Side-chain replacements in a minibinder against a DUF2383 protein

The target is a DUF2383 domain-containing protein from Rhodospirillaceae, and the sequence used here may be just one domain of it. The site is mostly helical, with a highly charged patch beside a more hydrophobic one.

Target sequence: MSEALRTALEEALDSEYRAEATFEAAIAAFGPVEPFVGVVEAARRNTDDLLRLFERHGLEPPANRWRGRIPKPADVAEACQTARNAVQDAAECYDRLIDRIEAEDARAVIQRLRDVARAMDLPMLKDCCDRSHHLDSL

Starting binder, 66 residues: GLFARAFRPLIAIHVALLRAYKNSPSPEEKERLSEILDEFFDAAVKILFEAAEEDERETRRTRIPV

Folding the sequences together gives this model.
Amino acid sequence: MSEALRTALEEALDSEYRAEATFEAAIAAFGPVEPFVGVVEAARRNTDDLLRLFERHGLEPPANRWRGRIPKPADVAEACQTARNAVQDAAECYDRLIDRIEAEDARAVIQRLRDVARAMDLPMLKDCCDRSHHLDSL
Amino acid sequence: GLFARAFRPLIAIHVALLRAYKNSPSPEEKERLSEILDEFFDAAVKILFEAAEEDERETRRTRIPV
């Protein structure tokens, strides 16, 4: 049980670290502009929530292996698409993990992270992709 | 549609609350604020999913012939 929980929380945290690094790469390329500022701050809150679960359950979290290692996107359209893909991947990860988590406090957090990603972050990033595609005419 | 109308104000509040969270001076204050934010996010997600469901029902009622 505790090993299954550790593995699930590690996958969740790693997915959030990758998303955070993706958004940081976009900000490094184009400055602190929306939606990238909003989604990076959401990812940082998400990692804080996951780290609190590690602490509550007496588990050691893995290191962030993604920081500084995501290539800068070439343009804003790529930045929007790669950010959208990262959040989509995280939401799908959470779907798979929910059935594997028996601890109710951890399952509630993972469900919230998935639901916020789908209801808020993904629509914001879809809007980013739509606007950048409109400008991608030349 | 209902989703688009609800989304804009809720995302503005979402961004503002995340900024408040980021600017909290201590881990203890961040954790307390996070508990408050959880309540907001639960309500906002429910509103947005319900709005999306209603928009889907309207789309099914108003099919466009091709």

The target's charged patch includes Glu41, Arg45, Asp48, Asp49, Arg52 and Arg112, while Val116, Ala119, Met120, Pro123 and Met124 form the hydrophobic one. The binder lays two helices across this surface. Every complex described here is a computed model, and every outcome is a prediction rather than a measurement. Each step is made on the current lead, initially the starting design, and compared with it.

Step 1. Y21Q replaces a tyrosine on the binder's first helix that lies against target Arg45 and Asp48 and hydrogen-bonds to Asp48 and Arg52. Modelled with the target, the variant appears to be a far weaker binder and is dropped. It has no reliable placement, so its contacts cannot be read. Glutamine can form hydrogen bonds, but probably lacks the reach and flat surface that the ring provides.

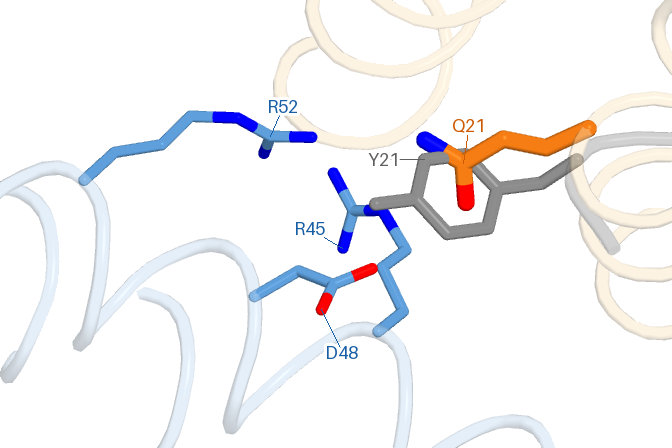
Y21Q laid onto the earlier design's pose, with the old side chain gray, the new one orange, and target Arg45, Asp48 and Arg52 blue. Only one of the repeated predictions is pictured each time, with dashes for its possible hydrogen bonds; some don't hold up in repeat predictions, and the text doesn't count them.

Step 2. R8Y changes a first-helix arginine that has no lasting contact with the target. The calculations indicate an essentially neutral effect on complex formation, and the current lead stays. Tyr8 hydrogen-bonds to target Asp127, and binder Val15 and Phe41 gain packing, but binder Phe3 and Phe7 lose some of their hold on the hydrophobic patch. These changes may cancel.

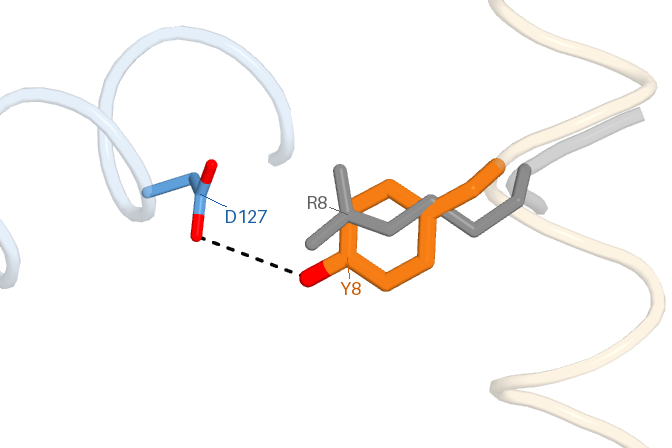
R8Y, shown with target Asp127.

Step 3. E31W+L48V alters the second helix, where Glu31 rests against target Arg52 and Leu48 against target Ala119. Following these replacements, the binder is predicted to bind far less tightly, and neither is kept. The model settles on no trustworthy arrangement. The bulky tryptophan may crowd its surroundings, or the shorter valine may fall short of the target, but the two effects cannot be separated.

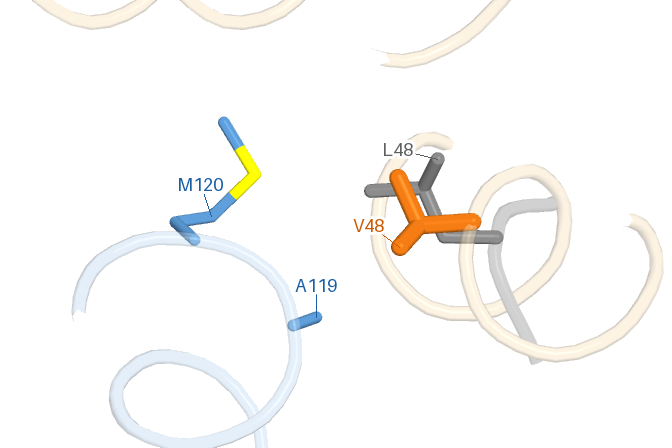
The L48V replacement, shown with target Ala119 and Met120.

Step 4. F7H+V15K changes two first-helix residues: Phe7, which covers target Met120, Pro123 and Met124, and Val15, which only grazes target Glu34. In the model, this variant engages the target less strongly than the current lead and is set aside. His7 stays against Pro123 and Met124 and hydrogen-bonds to the Met120 backbone, while Lys15 forms a salt bridge with Glu34. Elsewhere, binder Lys22 and Phe41 lose their packing against target Glu41 and Arg45, respectively. The new polar bonds may not repay the lost packing, though neither replacement can be blamed alone.

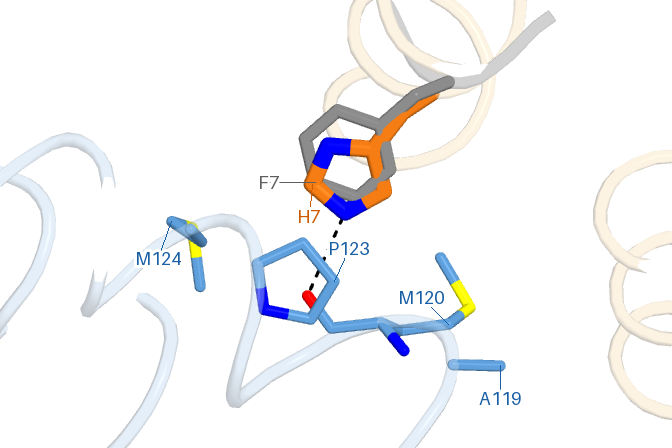
F7H, shown with target Ala119, Met120, Pro123 and Met124.

Step 5. L48I swaps the binder leucine that touches target Ala119 for its beta-branched isomer. The modelled variant seems no different as a binder, so leucine stays. Ile48 makes no persistent contact, and binder Phe41 gains packing on the hydrophobic patch as binder Phe3 and Phe7 lose some. The contact at position 48 therefore looks dispensable, at least when other residues compensate.

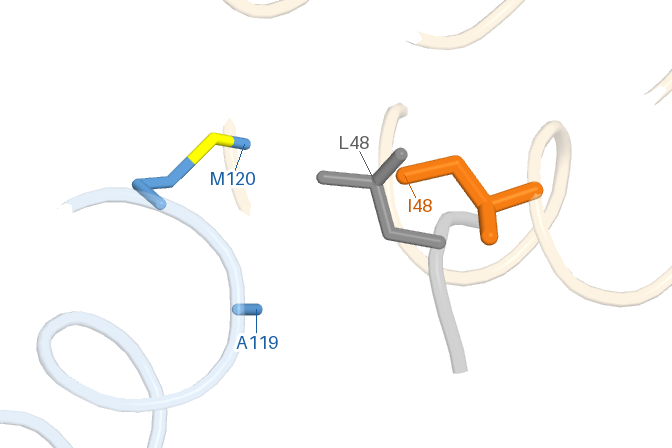
L48I, shown with target Ala119 and Met120.

Step 6. F7H+D38E replaces binder Phe7, on the hydrophobic patch, along with second-helix Asp38, which forms salt bridges to target Arg45 and Arg112 while sitting near the like-charged Asp49. The calculations indicate that the pair strongly disfavors complex formation, and it is dropped. His7 sits as it did in step 4. Glu38 keeps the bridge to Arg112 but loses the one to Arg45, and binder Tyr21, Ser34 and Phe49 also give up contacts. The extra methylene plausibly moves the carboxylate out from between the arginines, although D38E is never tested alone.

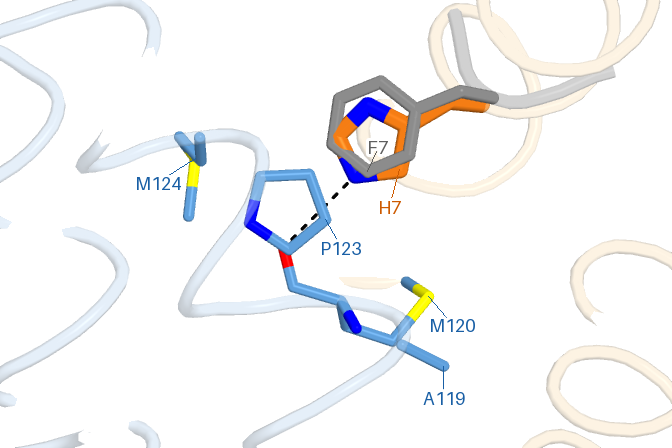
The F7H replacement, with target Ala119, Met120, Pro123 and Met124.

Step 7. L18T+Y21R changes binder Leu18, which nestles against target Glu41, Ala42 and Arg45, and binder Tyr21, the partner of Arg45, Asp48 and Arg52. With these replacements, binding is expected to be far weaker, and the current lead stands. No dependable pose emerges. Threonine offers less nonpolar surface than leucine, and arginine would bring positive charge close to the target's own arginines. Either could matter, and the result agrees with step 1 in suggesting that the tyrosine is hard to replace.

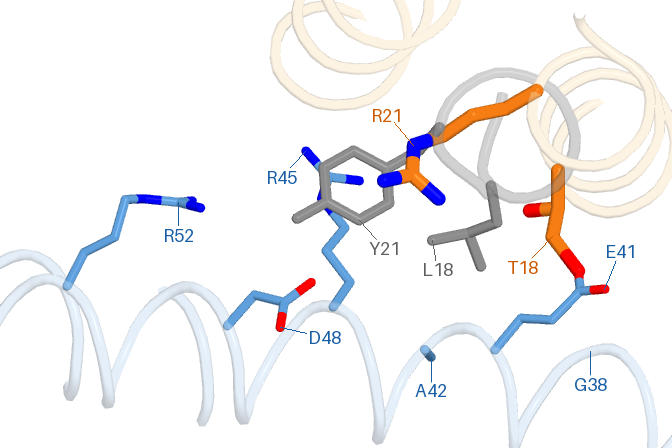
L18T+Y21R, shown with target Gly38, Glu41, Ala42, Arg45, Asp48 and Arg52.

Step 8. F7V+L37Y shrinks binder Phe7, over target Met120, Pro123 and Met124, and enlarges second-helix Leu37, which leans on target Arg45. The variant is predicted to engage the target far less strongly than the current lead and is discarded. Its position on the target is too uncertain to interpret. Valine may leave the hydrophobic patch poorly covered, tyrosine may crowd Arg45, or both.

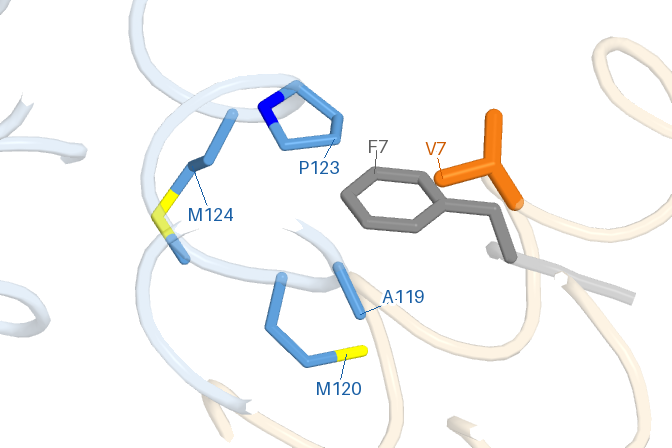
The F7V replacement, shown with target Ala119, Met120, Pro123 and Met124.

Step 9. F7H+S24A again replaces binder Phe7 on the hydrophobic patch, this time with Ser24, a binder loop residue that makes no regular target contact. Modelled in the complex, the variant appears to be a stronger binder and becomes the current lead. His7 touches target Pro123 and hydrogen-bonds to the Ala119 backbone, while Ala24 stays off the target. Binder Asp38 gains a backbone hydrogen bond with target Arg112 and is no longer close to Asp49, which also loses its bond to binder Ser34. Binder Phe41 shifts from target Arg45 to Asp115 and Ala119. Alanine might act indirectly through the shape of the loop, but neither replacement is isolated, and the outcome with His7 evidently varies with its partner.

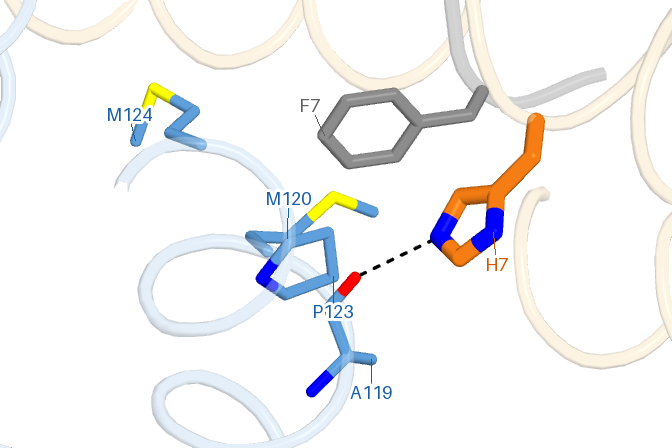
F7H, with target Ala119, Met120, Pro123 and Met124 alongside.

Step 10. R19L removes a first-helix arginine that forms a salt bridge with target Glu34. Following this replacement, the binder is predicted to bind more tightly, and Leu19 is carried forward. The leucine only brushes target Val37 and Glu41, so the contacts do little to explain the gain. A salt bridge at the rim of an interface competes with water and may have been worth little.

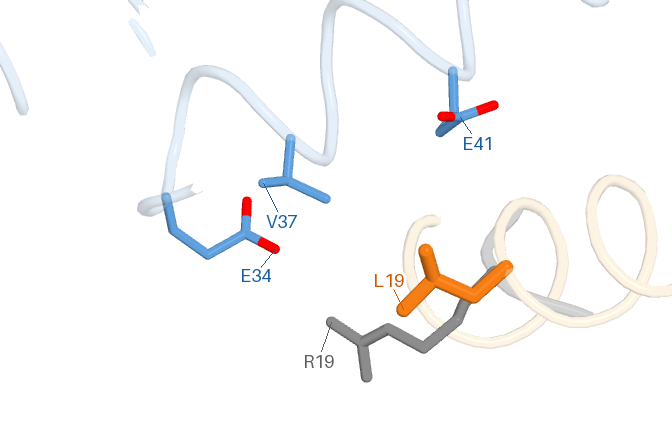
R19L, shown with target Glu34, Val37 and Glu41.

Step 11. S34Y enlarges a second-helix serine that hydrogen-bonds to target Arg45, partly through backbone. In the model, the variant engages the target about as strongly as the current lead and is not adopted. Tyr34 keeps the backbone bond, lies against target Arg45 and Arg52, and hydrogen-bonds to Asp49, while contacts on the hydrophobic patch reshuffle. The ring seems to fit, but its gains may only offset the lost serine bond to Arg45.

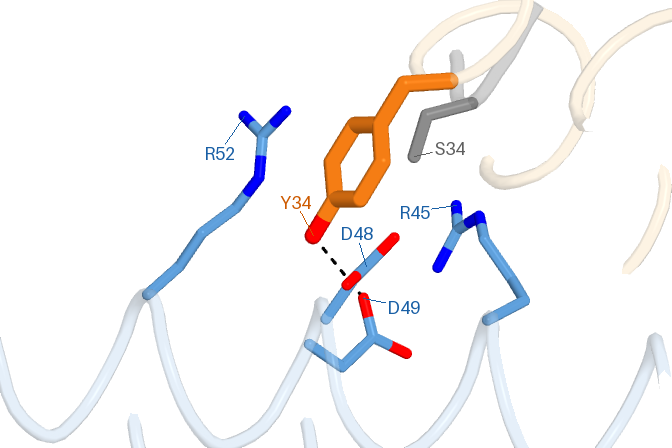
S34Y, shown with target Arg45, Asp48, Asp49 and Arg52.

Step 12. I11A+H14Y changes first-helix neighbors: Ile11 touches target Met120 and Met124, and His14 touches Met120. The calculations indicate that the pair is roughly neutral, so the current lead is unchanged. Ala11 retains only Met124, whereas Tyr14 spreads over target Val116, Met120 and Met124 and hydrogen-bonds to Asp121. The larger residue may make up for the smaller one.

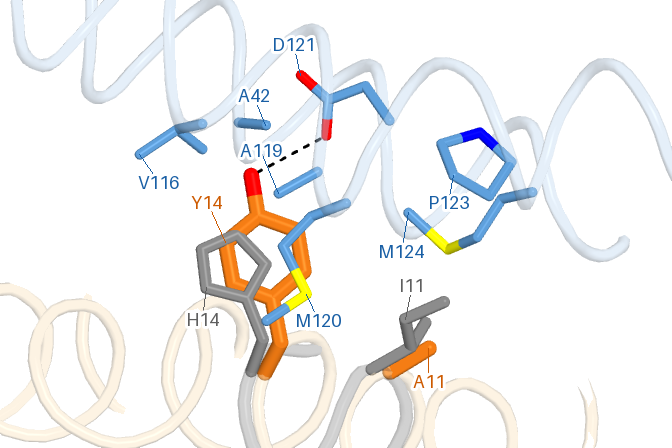
I11A+H14Y, shown with target Ala42, Val116, Ala119, Met120, Asp121, Pro123 and Met124.

Step 13. I64R replaces an isoleucine in the binder's C-terminal tail that has no stable target contact. The binder is expected to hold on about as tightly as before, and the replacement is not kept. Arg64 finds no steady partner either, which probably explains the indifference.

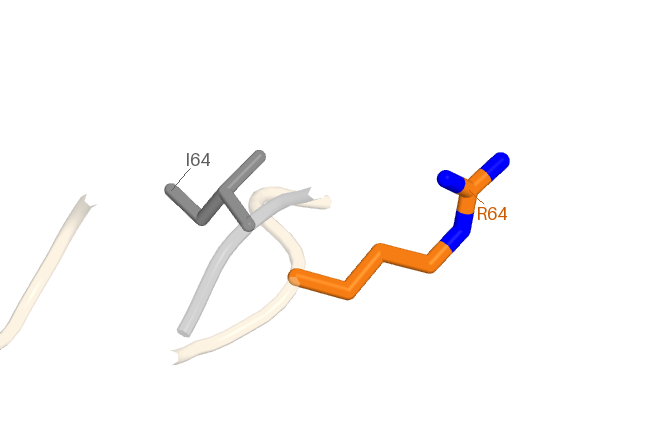
I64R, with no target residue close enough to be drawn.

Step 14. L10V shortens a first-helix leucine that just skims target Met120. The modelled variant seems much the same as a binder, and Leu10 stays. Val10 sits more definitely against Met120, but this contact apparently adds little.

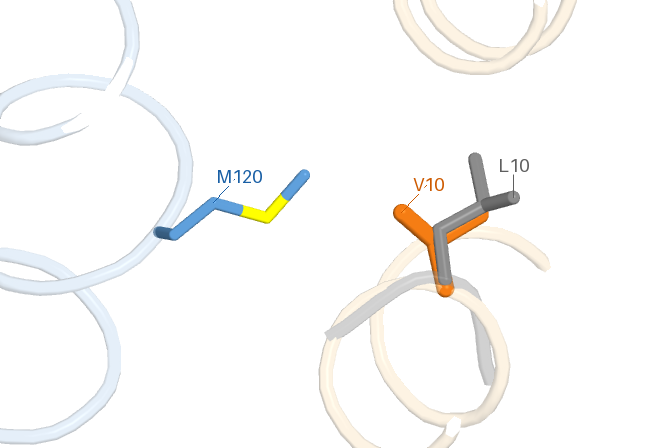
L10V, shown with target Met120.

Step 15. D42T removes a second-helix carboxylate that pairs with target Arg112. The calculations show little effect on complex formation, and Asp42 is retained. Thr42 has no consistent target contact. The salt bridge seems expendable, perhaps because binder Asp38 also serves Arg112.

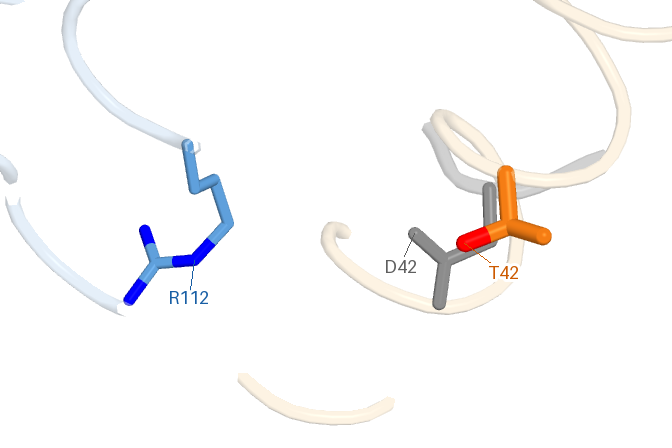
D42T, shown with target Arg112.

Step 16. F41L replaces a second-helix ring that spans target Asp115, Val116, Ala119 and Met120. The variant is predicted to engage the target more strongly than the current lead and takes its place. Leu41 touches only Val116. Binder Phe3 regains target Pro123, and His7 regains Met124 and moves its hydrogen bond to the Met120 backbone. Meanwhile, binder Val15 leaves Met124 and binder Asp42 loses its salt bridge. The smaller side chain may let the helices seat more comfortably, but similar first-helix shifts accompany the neutral step 11, so the contacts do not fully explain the result.

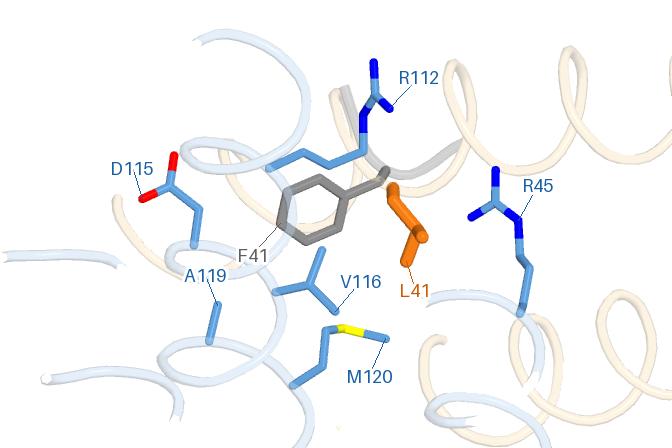
F41L, shown with target Arg45, Arg112, Asp115, Val116, Ala119 and Met120.

The best design of the series carries F7H+R19L+S24A+F41L. It is predicted to bind far better than the starting design, and its interface is modelled with confidence.

Final sequence: GLFARAHRPLIAIHVALLLAYKNAPSPEEKERLSEILDEFLDAAVKILFEAAEEDERETRRTRIPV

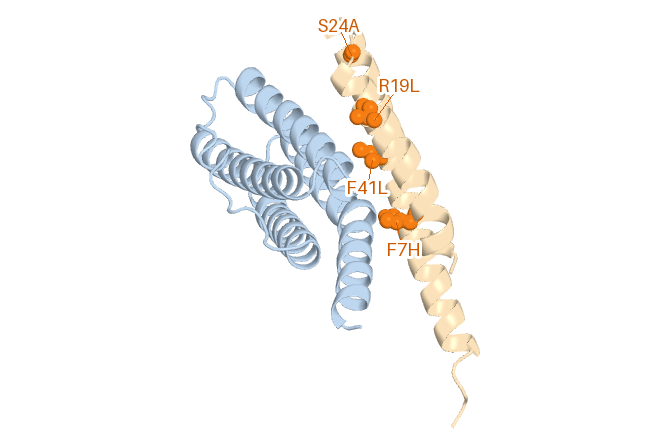
The whole final complex, with the target pale blue, the binder pale orange, and the side chains that differ from the start as orange spheres.

On the charged patch, the predictions favor a binder that surrounds target Arg45. Binder Leu18 and Leu37 supply nonpolar packing, Tyr21 adds a ring and a hydrogen bond to target Asp48, and the short carboxylate of Asp38 bridges target Arg45 and Arg112. Serine or tyrosine serves at binder position 34, and Lys22, never varied, pairs with target Glu41. Every variant that alters position 18, 21, 37 or 38 is predicted to bind far more weakly, so such changes are best avoided, although only Tyr21 is tested alone. The pairs E31W+L48V and F7H+V15K are also disfavored.

On the hydrophobic patch, the predictions favor largely nonpolar cover from binder positions 3, 11, 14, 45, 48 and 49, with some freedom in how the bulk is shared, and leucine over phenylalanine at 41. Histidine at 7, bonding to the target backbone, is favored when it comes with Ala24, and leucine is preferred to arginine at 19. Salt bridges to target Glu34 or from binder position 42 show no predicted benefit, and added contacts alone are a poor guide to predicted affinity.